# Minibinder mutants against an ASCH domain-containing protein

The target is an ASCH domain-containing protein.

Target sequence: MGRRNMKTLKFRHNLVQKILNNSKTVTWRLFDDKNIQVGDQAELIDWESGEKFAEAEITGVREKRLGEIEEKDSEGHEKYQSNEEMLEHYKKYYGEKVDMDTAVKIIDFKLLRSSQ

Starting binder: NPLIRRQGERYIARARELRDEYRRLKRAGSSEIAAVTREGRAVFLRLHELMDETDDPELLERLIDSAERMNLAMFDGIEQ

Predicted structure:
């Protein structure tokens, strides 16, 4: 297959099985500079091991501010009990600059195949 | 908890060393960068575990800052 649009998405190890069993079908990306677009293919990497565990097609991309996230945006994604919990989570990865005006790219993906 | 503080300071210091080493190896084009990145991932995970264990707000801020600096310097983004 032609892959001029092959991208890489890394996930924490505890999310790998959720992706493989299709309960996680959405990822939220703060500070995304990869220009992910509908139709791109992505290698899905277990961040802890560095190993590819699947390939996916990007089927949806939209941008919001974190404060504009709605319940429908959480379908197929980890859920937070409050905006405060959500912000605390993302601050642990991206620092105290994260707030309700921070841009988030909401990315839908569909598995193509698994790597074992 | 003094044990948690000691572990936190140990891993904060190690994270700084790995960031400095990563930058040096990257400038040099060294193949050793893979081992440093691998240890960096392990240290990053320990920092996050310590964030969940500490009740010390000053240490928590330092752990978060350390993890952010590692993420920006050494990793290509970690997503949920």
């Amino acid at each position: 297959m032609g892959r001029r649009n092959m991208k890489t998405l890394k996930f924490r190890h505890n999310l790998v099985q959720k992706i493989l069993n299709n309960s996680k079908t959405v990822t939220w990306r703060l500070f995304d500079d990869k220009n992910i677009q509908v139709g791109d293919q992505a290698e899905l990497i277990d961040w802890e091991s560095g190993e590819k565990f699947a390939e996916a097609e990007i089927t949806g991309v939209r941008e919001k501010r974190l404060g504009e996230i709605e319940e429908k945006d959480s379908e197929g994604h980890e859920k937070y009990q409050s905006n405060e919990e959500m912000l605390e989570h993302y601050k642990k990865y991206y620092g105290e600059k994260v707030d309700m005006d921070t841009a988030v790219k909401i990315i839908d993906f569909k598995l193509l195949r698994s790597s074992q | 908890n003094p044990l948690i503080r000691r572990q936190g300071e140990r891993y904060i210091a190690r994270a700084r060393e790995l960031r400095d080493e990563y930058r040096r190896l990257k400038r040099a084009g060294s193949s050793e960068i893979a081992a440093v990145t691998r240890e960096g991932r392990a240290v990053f995970l320990r920092l996050h575990e310590l964030m969940d264990e500490t009740d010390d707000p000053e240490l928590l801020e330092r752990l978060i800052d350390s993890a952010e600096r590692m993420n920006l310097a050494m990793f290509d983004g970690i997503e949920q």

All structures and changes in binding here are computed rather than measured, and come from how a structure prediction model scores each variant's interface.

## 1. F44I

F44I, in the binder's second helix, comes out behind the starting design in the prediction. It trades an aromatic ring for a smaller, branched side chain, but neither version docks reliably, so contacts cannot explain the loss. The start remains the template, the design on which the next mutant is built.

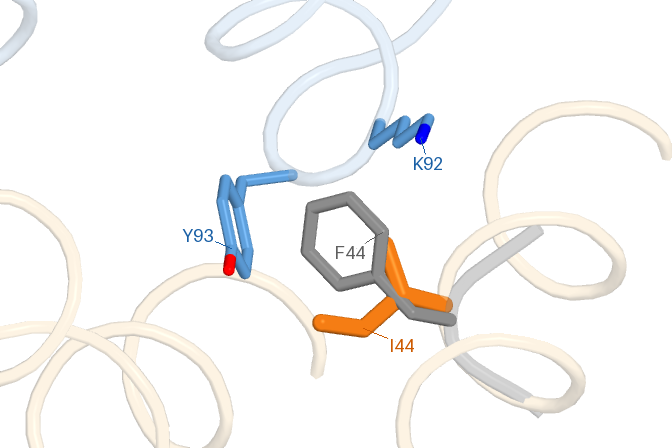
F44I with the old binder laid onto the new pose, showing the old side chain in gray, the new in orange, and target Lys92 and Tyr93 in blue. Throughout, dashed lines are the polar contacts of just the one model drawn; the discussion ignores those that don't recur across predictions.

## 2. L45D

Predicted binding is weaker with L45D, one residue along. Aspartate replaces a hydrophobic side chain with a charge and is a poorer helix former. Either could matter, though the binder's placement is uncertain before and after.

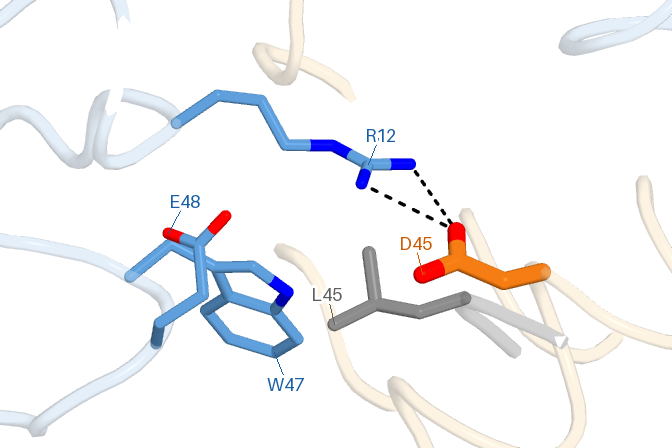
L45D, with target Arg12, Trp47 and Glu48.

## 3. L45P and L72Y

Combining L45P in helix 2 with L72Y in helix 3 is inferior by the score. There is still no trustworthy pose to inspect. Proline tends to disrupt helices, but its effect cannot be separated from that of the bulkier tyrosine.

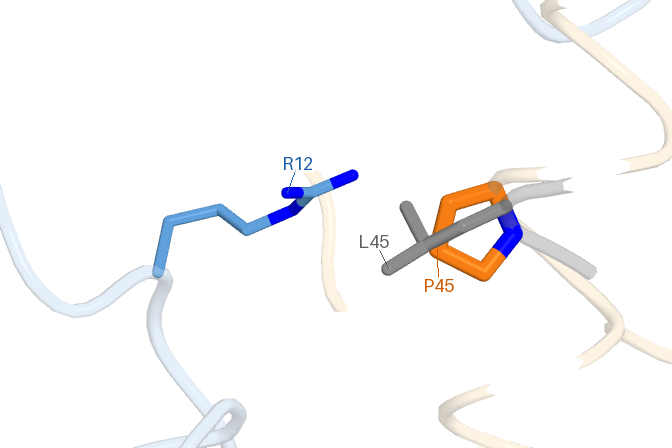
L45P and target Arg12, with the old binder superposed on the new pose.

## 4. H48R and N71F

H48R in helix 2 and N71F in helix 3 together lower predicted affinity. One introduces a long cationic side chain, and the other swaps a polar amide for an aromatic ring. With the docking unresolved, neither can be singled out.

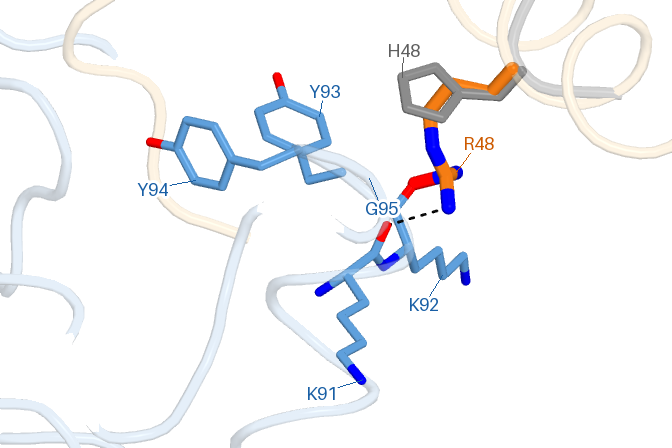
H48R and target Lys91 through Gly95, with the old binder laid onto the new pose.

## 5. F75L

The helix 3 mutant F75L falls behind the template in the prediction. Leucine stays hydrophobic but gives up the broad face of the ring. The modelled complexes are too uncertain to show whether that costs a contact.

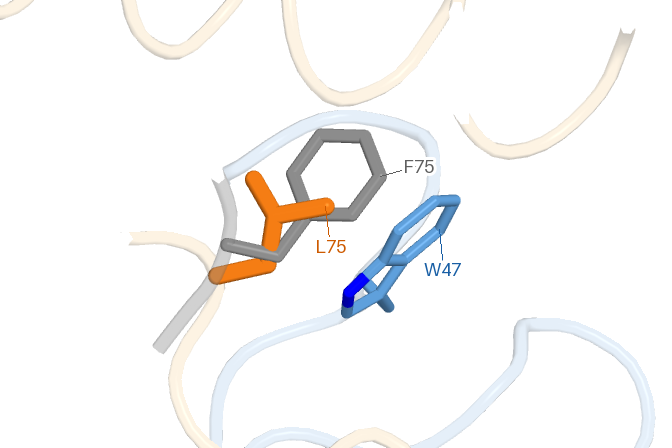
F75L, with target Trp47.

## 6. D52Q

D52Q, which removes a negative charge from helix 2, weakens predicted binding. Once more the binder has no dependable placement, so the cause is open. None of the mutations so far is carried forward.

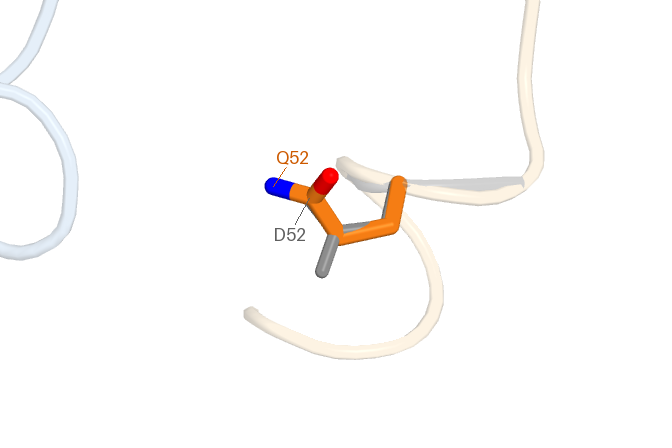
D52Q with the old binder superposed on the new pose and no target residue close enough to draw.

## 7. E68G

E68G, in helix 3, comes out far ahead in the prediction and becomes the template. With glutamate here the binder had no reliable pose; with glycine it docks, and Gly68 just grazes target Tyr93, Tyr94 and Gly95, where a target helix ends.

Glycine usually costs helix stability and has no side chain to contribute, so the likely benefit is clearance. Removing a long, charged group may let helix 3 lie close enough for its other residues to engage.

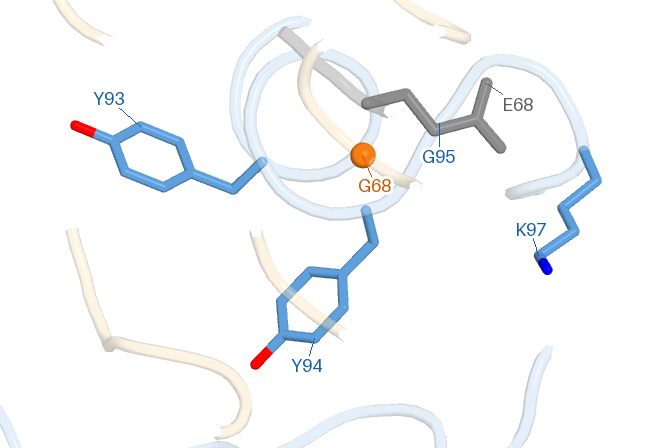
E68G, with target Tyr93, Tyr94, Gly95 and Lys97.

## 8. Q80L

At the binder's C-terminus, Q80L gives lower predicted affinity. Gln80 hydrogen-bonds to target Tyr80 and rests against target His89 and Tyr93. Leucine keeps that packing and adds target Tyr90, but cannot make the hydrogen bond.

Binder Glu79 also loses its backbone bond with target Arg12, and binder Glu61 leaves target Glu96. The extra hydrophobic contact apparently does not repay these losses, and Gln80 stays.

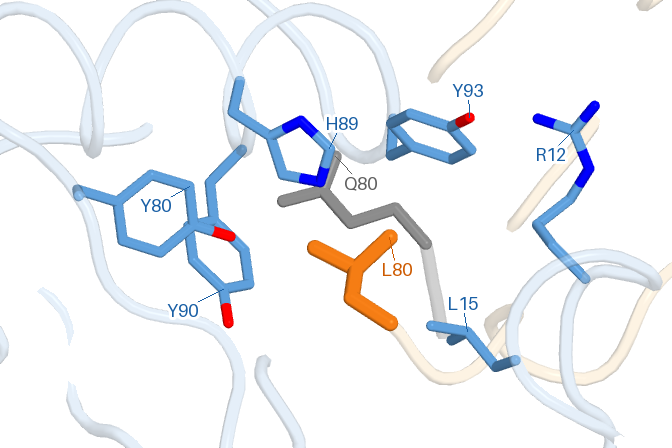
Q80L, with target Arg12, Leu15, Tyr80, His89, Tyr90 and Tyr93.

## 9. N71L

N71L, in helix 3, is far inferior by the score. The Asn71 side chain hydrogen-bonds to the backbone of target Tyr93, whereas leucine, though similar in size, can only lean on target Tyr93 and Tyr94.

Elsewhere, binder His48 and Met51 lose their respective backbone bond and packing with target Lys92, and binder Glu61 parts from target Glu96. This suggests that the asparagine's directional bond helps position both helices, so the template keeps it.

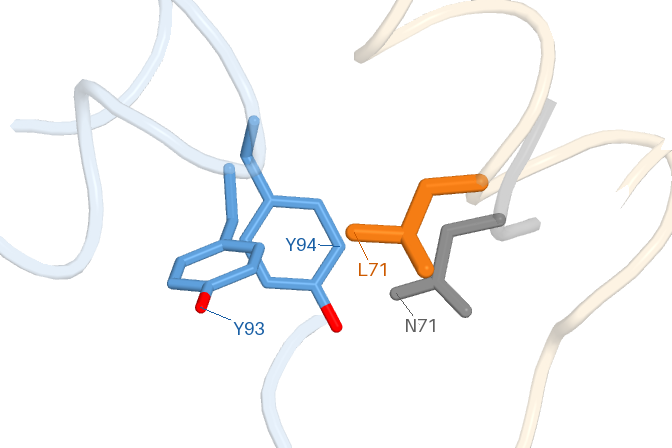
N71L, with target Tyr93 and Tyr94.

## 10. D52E

Predicted binding is essentially unchanged by D52E. Asp52 forms a salt bridge with target Lys92, and glutamate preserves it despite the extra methylene, probably because the flexible lysine can adjust. The earlier setback with neutral glutamine fits a preference for an acid here, although that mutant had no reliable pose. Asp52 is retained.

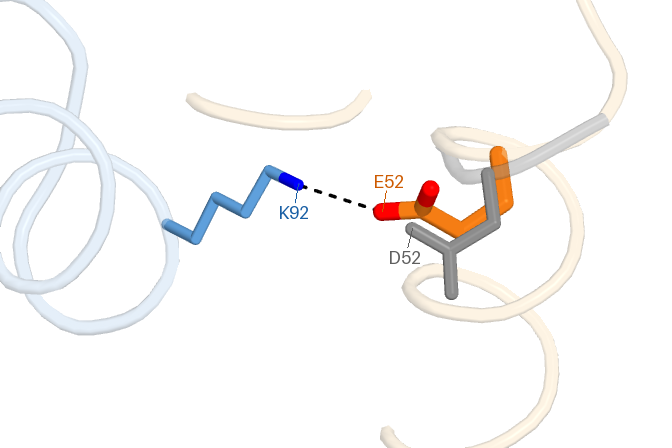
D52E, with target Lys92.

## 11. L60R

L60R, early in helix 3, raises predicted affinity and joins the template. Neither leucine nor arginine holds a steady target contact in this comparison, so direct contacts do not explain the gain. What does appear is a hydrogen bond from binder Asp65 to the backbone of target Glu96. A small adjustment of the helix, or attraction to nearby target acids, is plausible.

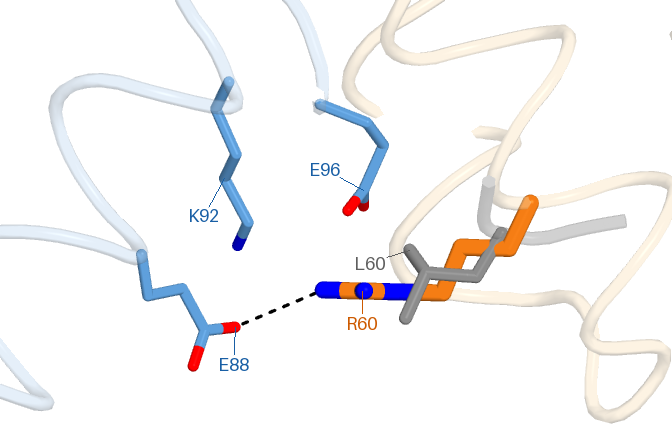
L60R, with target Glu88, Lys92 and Glu96.

## 12. G68W

With G68W, predicted binding is far weaker. Where glycine skimmed target Tyr93 through Gly95, tryptophan presses on Tyr94, and helix 2 loses contacts: binder Arg41 with target Glu48, binder Phe44 with target Tyr93, and binder His48 with the target Lys92 backbone.

Binder Ile64 and Phe75 pick up contacts with target Lys92 and Lys10, respectively, but binder Glu61 now sits near the like charge of target Glu96. The indole seems to wedge the binder out of position. Both glutamate and tryptophan fare much worse than glycine, consistent with a shortage of room, and Gly68 stays.

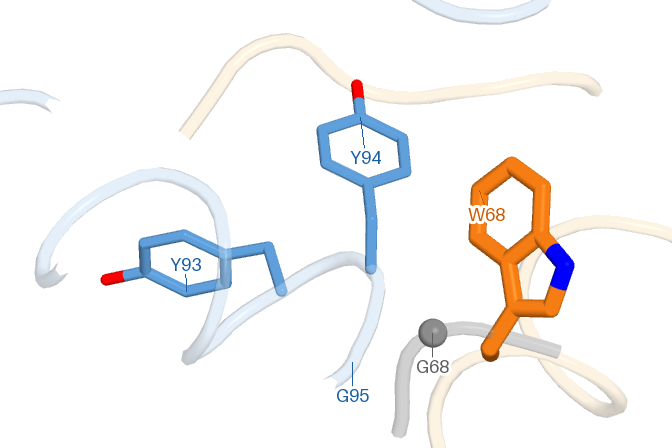
G68W, with target Tyr93, Tyr94 and Gly95.

## 13. E61K and E79S

The double mutant with E61K in helix 3 and E79S in the tail is superior by the score, and both mutations are kept. Lys61 lies against target Glu96 as glutamate did, now with a complementary charge, though no salt bridge is seen.

Glu79 was well connected to the target, with backbone bonds to Lys10 and Arg12, packing against Phe11 and Thr27, a salt bridge to Lys24, and hydrogen bonds to Thr27, His77 and the Trp28 backbone. It also sat near the like charge of target Glu78. Ser79 keeps the Trp28 bond, nestles against target Tyr90 and Tyr94, and hydrogen-bonds to the latter. The backbone of binder Gln80 gains bonds to target Lys24 and Thr27, while that of binder Gly77 loses one to target Arg29.

Relief of charge repulsion and a better-seated tail are both reasonable explanations, but neither mutation is tested alone.

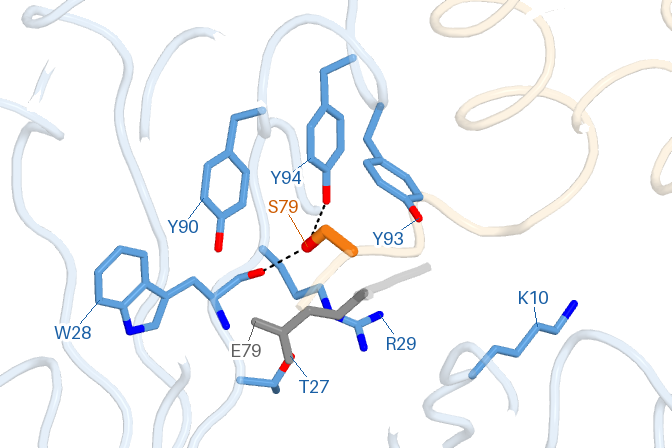
E79S, with target Lys10, Thr27, Trp28, Arg29, Tyr90, Tyr93 and Tyr94.

## 14. Q80R

Q80R finishes about level with the template in the prediction. Arginine keeps the bonds from its backbone to target Lys24 and Thr27, along with packing against target Glu78 and His89. It gives up hydrogen bonds to target His77, Tyr80 and His89 and reaches target Leu15 instead. In this arrangement of the tail, backbone bonds and packing may matter more than the amide itself. Gln80 remains.

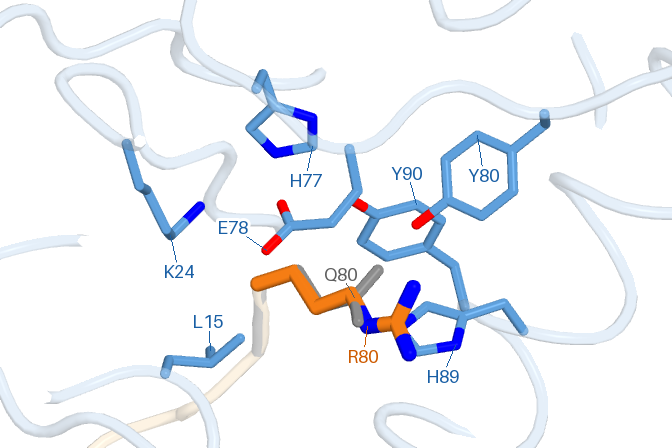
Q80R, with target Leu15, Lys24, His77, Glu78, Tyr80, His89 and Tyr90.

## 15. G77A and I78Y

Predicted affinity drops when the tail carries G77A and I78Y, so neither is kept. Residue 77 still bonds through its backbone to target Tyr94, and residue 78 still sits among target Lys10, Arg12, Trp47 and Tyr93. These unchanged partners leave the result unexplained. Alanine may restrict the loop, or tyrosine may fit less comfortably than isoleucine.

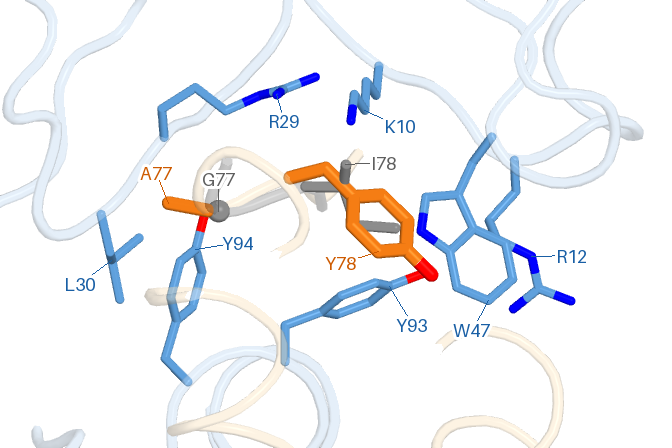
G77A and I78Y, with target Lys10, Arg12, Arg29, Leu30, Trp47, Tyr93 and Tyr94.

## 16. R41M

R41M, in helix 2, makes no appreciable difference to the score. Arg41 lies along target Trp47 and Glu48 and hydrogen-bonds to their backbones. Methionine retains only the packing, which suggests that a long side chain covering this loop supplies most of what the position offers. The template keeps Arg41.

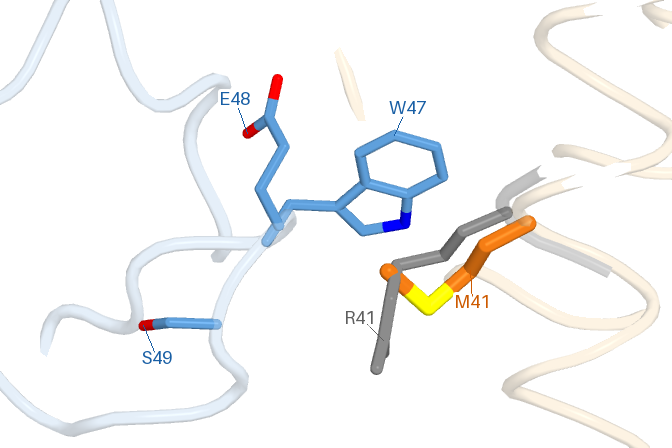
R41M, with target Trp47, Glu48 and Ser49.

## The final design and what the target favors

The best design is mutant 13, which carries L60R, E61K, E68G and E79S. Its predicted binding is far stronger than that of the start, and its interface is confidently modelled.

Final sequence: NPLIRRQGERYIARARELRDEYRRLKRAGSSEIAAVTREGRAVFLRLHELMDETDDPELRKRLIDSAGRMNLAMFDGISQ

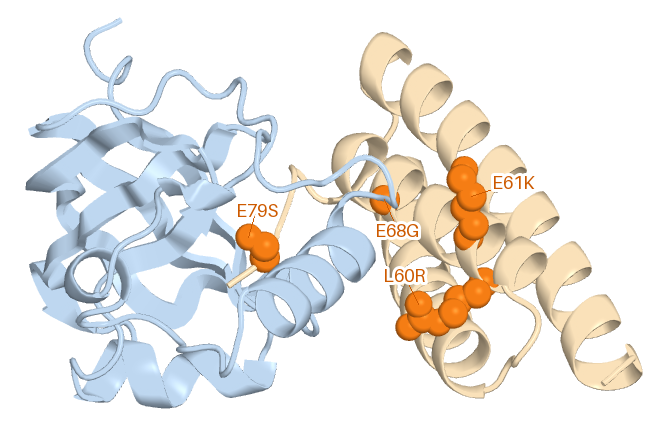
The final complex, with the target in pale blue, the binder in pale orange and the side chains that differ from the start as orange spheres.

Above all, the predictions favor a close approach to target Lys92 through Gly95. That calls for glycine at binder position 68, where large side chains fare badly, and asparagine at 71 to bond with the target backbone. Binder His48 adds another bond to that backbone, and either acid at 52 pairs with target Lys92.

Hydrophobic residues surround this center. In the final model, binder Phe44, Leu45, Phe75 and Ile78 gather around target Trp47, and binder Leu72 meets target Phe31 and Tyr94. Every mutant altering these binder positions came out behind, though always without a reliable pose or alongside a second mutation. Position 41 accepts either arginine or methionine.

Near target Glu88 and Glu96, the predictions lean toward basic residues at binder 60 and 61. In the final model Arg60 forms a salt bridge with Glu88, despite lying near target Lys92. The favored tail has glycine at 77, serine at 79 (tested only with Lys61), and a long polar side chain at 80. The predictions discourage adding hydrophobic bulk where it displaces a hydrogen bond, as with leucine at 71 or 80, or where it fills the narrow gap at 68.